# Substitutions in an antibody Fv against a PEGA domain-containing protein

The target is a PEGA domain-containing protein from Streptosporangiaceae, possibly just one domain of it. The site spans several strands, a neighbouring loop and the C-terminal tail.

Target sequence: MPSLTIALEEGFSGEQVRILLDGEVVFDQADVRTRMQLGMARMLTVEVSPGTHRIQVQVTPQGEPVEMEIDPATAPVVRVSRDVGGLSISASDAPPRYL

Starting Fv: VH: QVQLQESGPGLVKPSETLSLTCTVSGGSISSSNAHWGWIRQPPGKGLEWIGSIYNLVLPLYNPSLKSRVTISVDTSKNQFSLKMNSMTAADTAVYYCARVKILVAPGKIKEIEIYFEYWGQGTLVTVSS VL: QSALTQPPSVSGAPGQRVAISCTGSSANIGAGLSVHWYQQLPRTAPKLLIYGGNKRASGVPDRFSGSQSGTSASLVITGLQPEDEADYFCQSFDSDLMAAVFGTGTKVTVL

Predicted structure:
Amino acid sequence: MPSLTIALEEGFSGEQVRILLDGEVVFDQADVRTRMQLGMARMLTVEVSPGTHRIQVQVTPQGEPVEMEIDPATAPVVRVSRDVGGLSISASDAPPRYL
Amino acid sequence: QVQLQESGPGLVKPSETLSLTCTVSGGSISSSNAHWGWIRQPPGKGLEWIGSIYNLVLPLYNPSLKSRVTISVDTSKNQFSLKMNSMTAADTAVYYCARVKILVAPGKIKEIEIYFEYWGQGTLVTVSS
Amino acid sequence: QSALTQPPSVSGAPGQRVAISCTGSSANIGAGLSVHWYQQLPRTAPKLLIYGGNKRASGVPDRFSGSQSGTSASLVITGLQPEDEADYFCQSFDSDLMAAVFGTGTKVTVL
């Protein structure tokens, strides 16, 4: 089974963060804080079935959630950051393979 | 089976930048869930993790070294590399490249944890005037 | 500067059992993070021996076994052989440092 890496990176200042995978809560923790030395709050992994999955990330109690669809076969890393405009989410594609 | 080989200068002057390359053979650096890293060992001493790069795109570095370390990948050459700025005598060590594995748990999110499945032979880097 | 502590040395006669302890903290082994073990023969690179606490890497004889509980782990070698004379390092991830951390190392001497 492929794995997905979720990096909670910049801009977290002690918030409650919830992550949903295909509609189910898989992470729900308070006090998520970016460590300035690392530029990272959390680096998480989860095994998933092959194919496309839907990831949603929320900062509670306030803030617009972000979501995206991701296929770990082509985009195994999801990056989540927070700034004055709210959460941002993006995928980091694997570099091209040689055939 | 995947094999790894370090290359680069064996002697570096103080304050200069170390540049090492790891060549991967017997497999693709881009293989699914591929992770790569660097560890060092001062002569006669223990092991220190320098950093790793996950899925070719996401680096994580030892906090004690982060300010002067960069790990990068060149998929066209099947190589990954280490740059370490501001070298001092304390950085004299054997440098190893390694294939990194992430432990995973089905259906449950977990904090990342890693181990080093295959190691290169190591290359001694001496920092001296 | 190591987050994991090992005895500096242990010794045994051929055929005997030796055990190597690896003591960590609540940020690593005590957080439920797995311990891995590496064998370093003289003048060679480390080689993975045990991963995930108790799983042997390919080609590792079953006289090597690993276990962990609480904040500690143990590597056991039964039927000690002369070729087992080496340095042994434990390794875990540390969630406070967000870093791989190695033990201080143990030299096994076969008498």
């Amino acid at each position: 089974m492929p794995s997905l890496t979720i990096a909670l990176e910049e801009g977290f200042s002690g918030e409650q963060v919830r992550i949903l995978l295909d509609g189910e809560v898989v992470f729900d923790q308070a006090d998520v804080r970016t460590r300035m030395q690392l530029g990272m709050a959390r680096m998480l992994t989860v095994e998933v079935s092959p194919g496309t999955h839907r990831i949603q990330v929320q900062v509670t109690p306030q803030g617009e959630p972000v979501e995206m669809e991701i296929d770990p076969a082509t985009a195994p890393v999801v990056r989540v950051s927070r700034d004055v405009g709210g959460l941002s989410i993006s995928a980091s594609d694997a570099p091209p393979r040689y055939l | 089976q995947v094999q790894l080989q370090e290359s680069g200068p064996g002697l570096v002057k103080p304050s200069e930048t170390l540049s090492l390359t790891c060549t991967v053979s017997g497999g693709s650096i881009s293989s699914s869930n591929a992770h790569w890293g660097w560890i060092r060992q001062p002569p006669g001493k223990g092991l220190e993790w320098i950093g790793s790069i996950y899925n070719l795109v996401l680096p994580l570095y030892n906090p004690s070294l982060k300010s002067r370390v960069t790990i990068s990948v060149d998929t066209s050459k099947n190589q990954f590399s280490l740059k370490m700025n501001s070298m001092t005598a304390a950085d004299t060590a054997v440098y190893y490249c390694a294939r990194v594995k992430i432990l995973v748990a089905p259906g449950k999110i977990k904090e990342i944890e890693i181990y080093f499945e295959y190691w290169g032979q190591g290359t001694l880097v001496t920092v001296s005037s | 500067q190591s987050a994991l502590t090992q005895p500096p040395s242990v010794s045994g006669a051929p055929g005997q059992r030796v055990a190597i302890s690896c003591t960590g903290s609540s940020a690593n082994i005590g957080a439920g993070l797995s311990v891995h073990w590496y064998q370093q023969l003289p003048r060679t690179a480390p080689k993975l021996l045990i991963y995930g606490g108790n799983k042997r890497a390919s080609g590792v004889p079953d006289r090597f076994s690993g276990s962990q509980s609480g904040t500690s782990a143990s590597l056991v070698i039964t039927g000690l052989q002369p070729e087992d004379e080496a340095d042994y390092f434990c390794q875990s991830f540390d969630s406070d440092l967000m870093a791989a951390v190695f033990g201080t190392g143990t030299k096994v001497t076969v008498l």

Nothing here is measured: both the structures and the effects on binding are computed predictions. Binder residues are marked HC (heavy chain) or LC (light chain), and unmarked residues are the target's. Numbering is sequential along each chain.

1. The first step is HC N55L + HC A105E. In CDR-H2, HC N55 rests against the target's P76 and V77, while HC A105 in CDR-H3 only grazes E47. The pair is predicted to strengthen binding and becomes the running best. The leucine keeps the same partners, and the glutamate makes no lasting contact. HC N33 and HC T75 gain hydrogen bonds to the backbone of S3 and P96, respectively. Leucine may suit its nonpolar neighbours better, but neither substitution is tested alone.

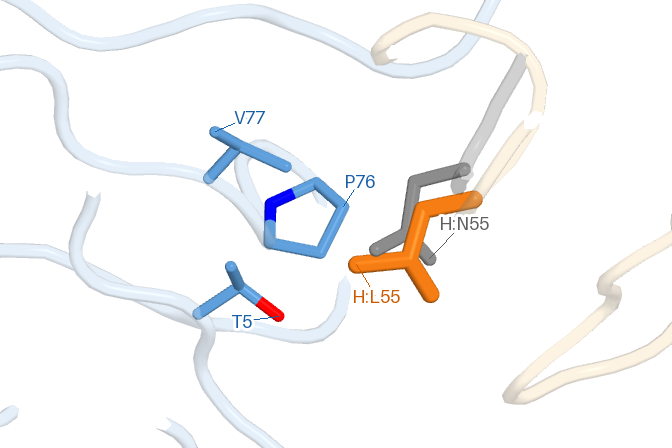
HC N55L beside T5, P76 and V77, with the old side chain gray, the new one orange and target residues blue. Each close-up shows one of several predicted models, with close polar atoms joined by dashes; the text counts only contacts that most of the models share.

2. HC L58W + HC G107L changes a CDR-H2 leucine lying on M43 and V77 and a CDR-H3 glycine that brushes E47. Under this pair, predicted affinity drops sharply. The variant cannot be placed reliably on the target, so contacts offer no explanation. Tryptophan could be too bulky, or the loop could need glycine's flexibility.

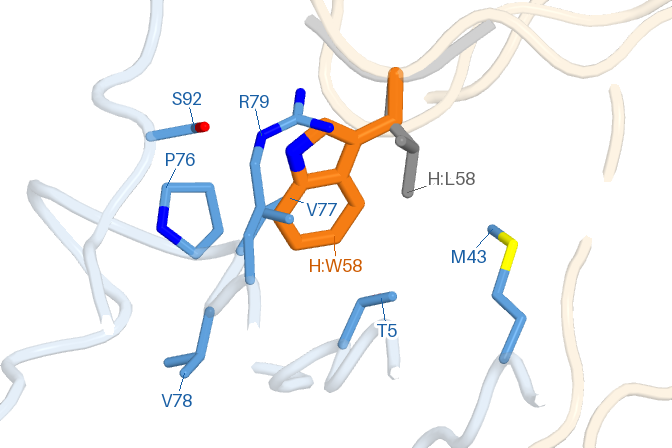
HC L58W, overlaid on the earlier design's pose, near M43, V77 and R79.

3. HC S30A + HC N33F alters CDR-H1, where HC S30 leans on R97 and HC N33 hydrogen-bonds to S3. The combination is computed to be unfavorable for binding. The alanine only skims P96 and R97, and the phenylalanine lies against P2. HC T75 also loses its bond to P96, and HC S76 leaves Y98. Removing polar groups here may cost more than the ring's packing returns.

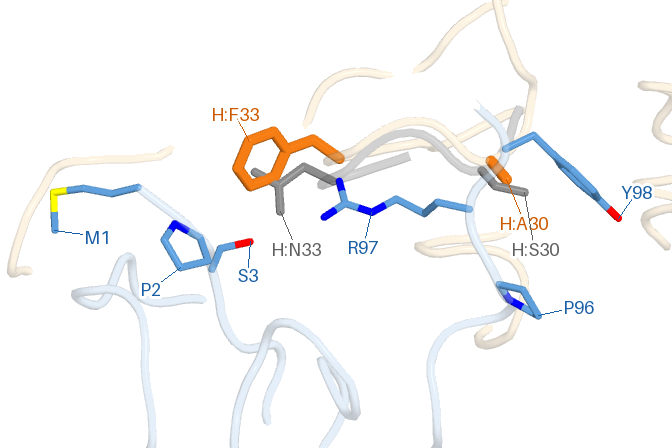
HC S30A + HC N33F with P2, S3, P96 and R97.

4. HC I112L changes a CDR-H3 residue that sits against M43 and shares a backbone hydrogen bond with it. The modelled variant binds about as well as the running best and is not kept. Both interactions survive, while HC V57 picks up A94 and HC Y54 leaves M43. The two isomers probably fill the space similarly.

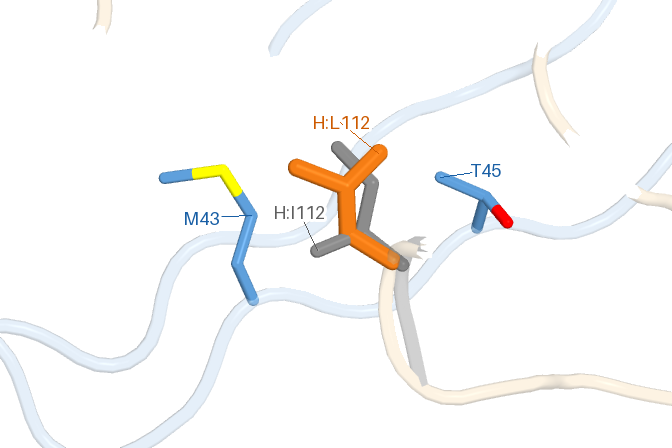
HC I112L next to M43 and T45.

5. HC L55H returns to the CDR-H2 position on P76 and V77. The prediction is tighter binding than the running best, so it is carried forward. Histidine retains that packing and adds a hydrogen bond to T5. This plausibly outweighs HC N33 losing its bond to the S3 backbone and HC Y54 losing M43. A flat ring with polar nitrogens seems suited to a nonpolar patch bordered by a hydroxyl.

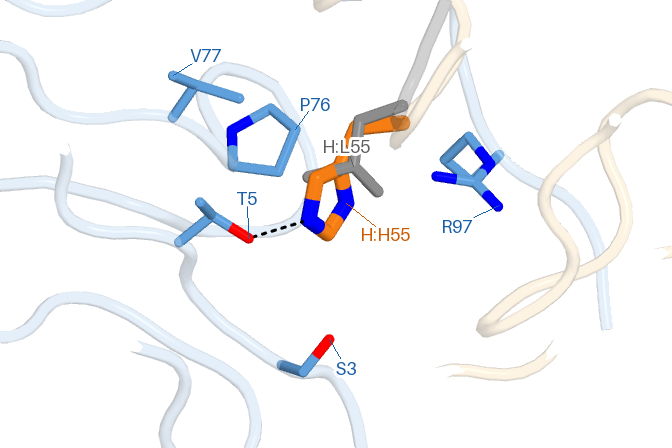
HC L55H among T5, P76, V77 and R97.

6. In HC N33Q + HC L58P, the CDR-H1 asparagine now only grazes M1, P2 and S3, while the CDR-H2 leucine covers M43 and V77. These substitutions are predicted to weaken binding greatly. No dependable bound structure emerges. Proline may distort CDR-H2 as well as removing leucine's packing, though the glutamine could contribute.

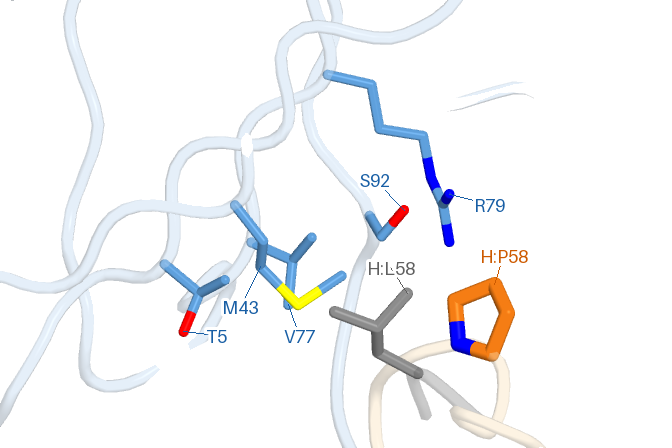
HC L58P, overlaid on the earlier design's pose, with T5, M43 and V77.

7. HC V57I + LC S95G involves a CDR-H2 valine touching A94 and a CDR-L3 serine whose backbone hydrogen-bonds to R35. Expected affinity holds roughly steady, and neither is kept. The isoleucine additionally reaches V77 and S92, without evident benefit. Glycine preserves the bond to R35, presumably because that bond needs no side chain from the binder.

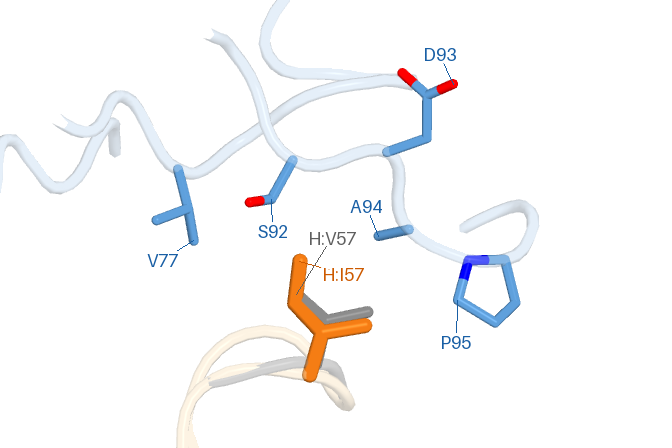
HC V57I alongside V77, S92 and A94.

8. HC I112L + LC M98I combines the CDR-H3 position on M43 with a CDR-L3 methionine stretched across L38, M40, R42 and M43. The pair is predicted to be favorable for binding, and both join the running best. HC L112 keeps its hold on M43 and adds T45, while LC I98 covers just L38 and M40. Nearby, HC L60 gains M40, HC L58 leaves M43 and HC E111 leaves L44. The hydrophobic patch may fit together better after this rearrangement. HC I112L alone changes little in step 4, but LC M98I is not tested separately.

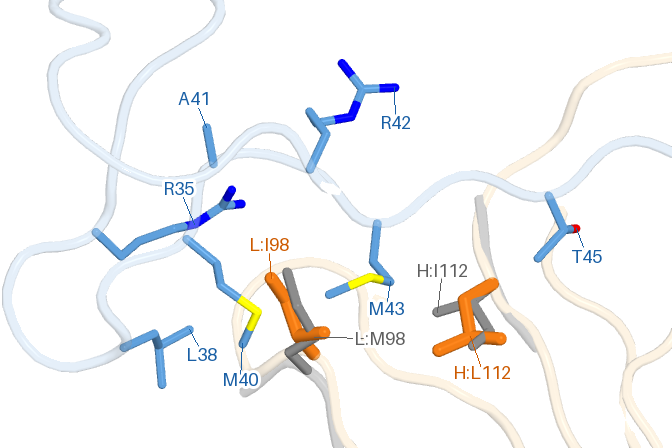
HC I112L + LC M98I around L38, M40, M43 and T45.

9. HC S28G + HC L112R replaces a CDR-H1 serine that scarcely reaches Y98 and the CDR-H3 leucine on M43 and T45. This variant falls far short of the running best in predicted binding. The glycine has no stable contact, and the arginine still touches M43 but loses the backbone bond and T45. HC S30 also lets go of R97 and Y98. A long, charged side chain probably fits poorly on this patch, though the glycine may share the blame.

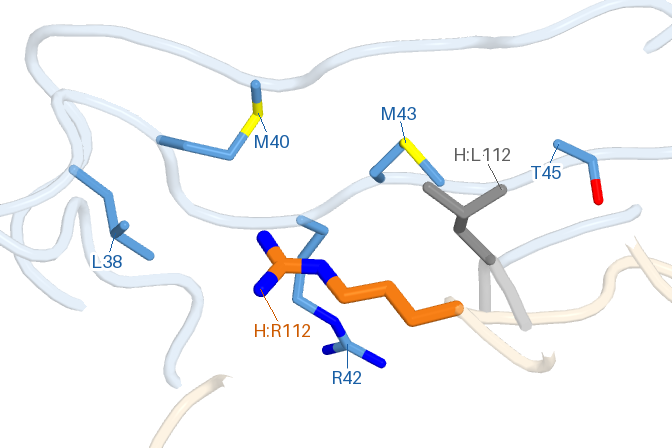
HC L112R near M40, R42, M43 and T45.

10. HC I109Q changes the CDR-H3 isoleucine nestled among V26, F27, L44 and V46. Binding is expected to be much looser than for the running best. Glutamine retains only F27, and HC L112 slips off T45. The likely cause is a polar amide replacing a branched hydrocarbon in a thoroughly hydrophobic spot.

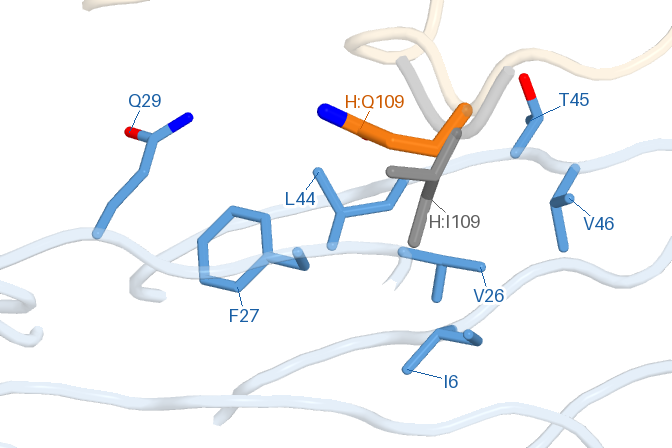
HC I109Q with V26, F27, L44 and V46.

11. HC S31A removes a CDR-H1 hydroxyl at the fringe of Y98. It leaves computed binding essentially as is and is not adopted. Alanine is just as marginal to Y98, although HC S30 stops leaning on R97. This hydroxyl apparently contributes little.

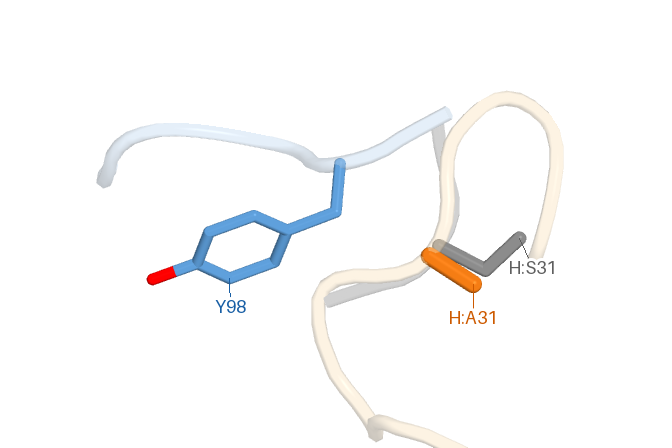
HC S31A beside Y98.

12. HC L58N replaces the CDR-H2 leucine, which now rests on V77. Under this substitution, modelled affinity goes down steeply. The asparagine sits against R97 instead and hydrogen-bonds to its backbone. HC S30 loses its packing with R97 and Y98, and HC L60 leaves M43. This suggests that leucine on V77 helps position the binder, consistent with steps 2 and 6.

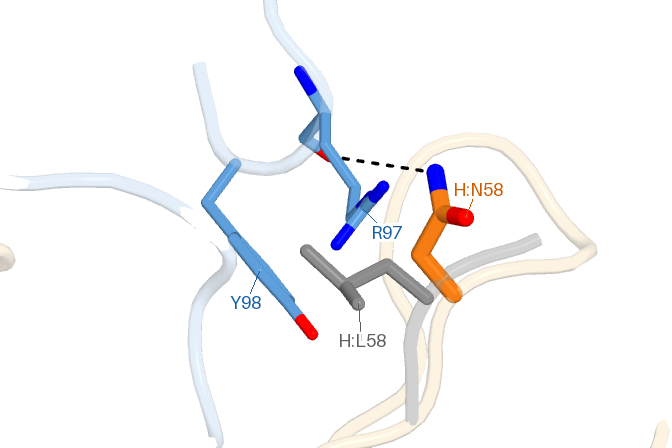
HC L58N near R97 and Y98, with the previous binder overlaid on the new pose.

13. HC L112P changes the CDR-H3 leucine that covers M43 and T45 and pairs with the M43 backbone. It is predicted to be unfavorable for binding. Proline still contacts M43, but T45 and the backbone bond are lost, as are the backbone bonds of HC S30 and HC S32 with Y98. Proline has no amide hydrogen and restricts the chain, which likely disrupts strand-like pairing.

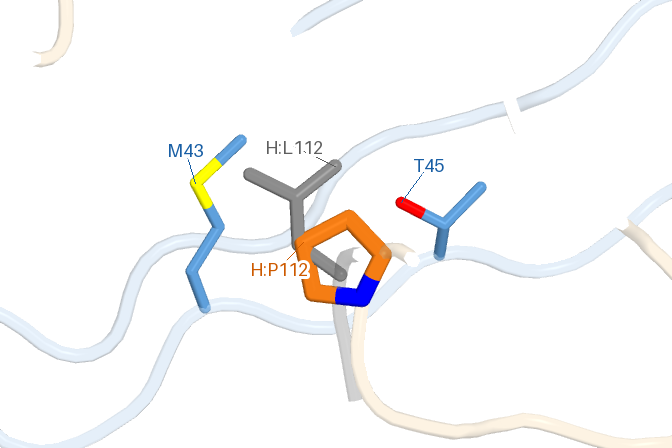
HC L112P against M43 and T45.

14. HC H55F + HC V57D alters CDR-H2. The histidine lies on P76 and V77 and now hydrogen-bonds to T5 and R97, and the valine touches A94. In the prediction, this variant binds far more weakly than the running best. Phenylalanine contacts T5, P76 and V77 without the hydrogen bonds, and aspartate hardly reaches D93 and A94. The missing bonds, repulsion from D93, or both could be responsible.

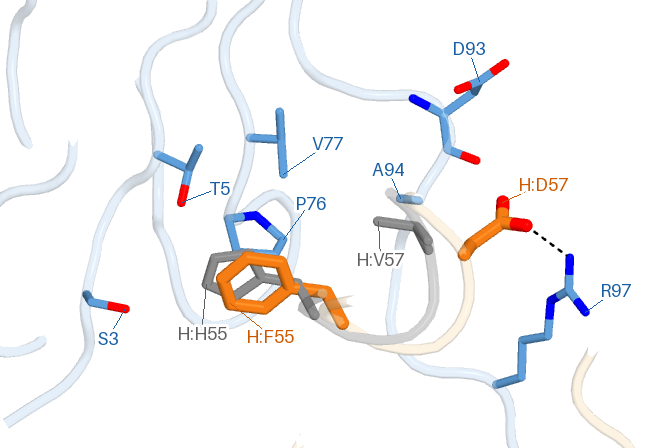
HC H55F + HC V57D with T5, P76, V77, D93, A94 and R97.

15. HC S30R + HC V57I changes the CDR-H1 serine, which touches R97 and Y98 and pairs with the Y98 backbone, and the CDR-H2 valine on A94. Predicted binding is about indistinguishable from the running best, which stays. Arginine keeps its hold on Y98 and adds hydrogen bonds with P96, R97 and Y98, while isoleucine again adds V77 and S92. The extra contacts bring no clear gain, perhaps because ordering a long side chain against a tail has its own cost.

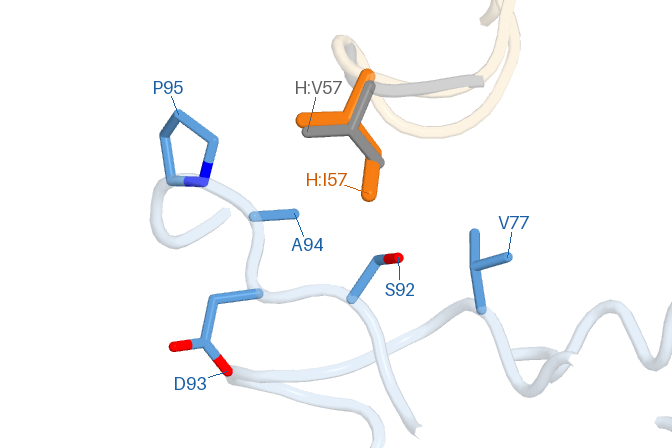
HC V57I facing V77, S92 and A94.

The best design overall carries HC N55H + HC A105E + HC I112L + LC M98I and is predicted to bind far better than the start.

Final Fv: VH: QVQLQESGPGLVKPSETLSLTCTVSGGSISSSNAHWGWIRQPPGKGLEWIGSIYHLVLPLYNPSLKSRVTISVDTSKNQFSLKMNSMTAADTAVYYCARVKILVEPGKIKELEIYFEYWGQGTLVTVSS VL: QSALTQPPSVSGAPGQRVAISCTGSSANIGAGLSVHWYQQLPRTAPKLLIYGGNKRASGVPDRFSGSQSGTSASLVITGLQPEDEADYFCQSFDSDLIAAVFGTGTKVTVL

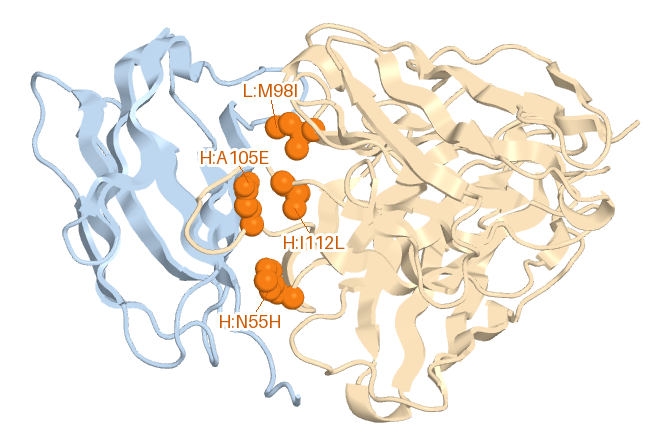
The whole final complex, with the target pale blue, the binder pale orange and side chains that differ from the start as orange spheres.

The predictions favor hydrophobic anchors on the target's strands. The clearest are HC I109 among V26, F27, L44 and V46, and HC L58 on V77. They also favor histidine at HC 55, combining packing on P76 and V77 with hydrogen bonds to T5 and R97. Leucine or isoleucine suits HC 112, whose backbone pairs with M43 alongside that of HC K110 with T45.

Around this core, the best design covers L38 and M40 with LC I98, holds the Y98 backbone through HC S30 and HC S32, and forms salt bridges from HC E111 to R42 and LC D96 to R35, though no step tests those bridges.

The predictions argue against polar amides at the anchors and proline at HC 112. Less certainly, since these come paired with other substitutions, they disfavor tryptophan or proline at HC 58, arginine at HC 112, phenylalanine at HC 33 or HC 55, and aspartate at HC 57.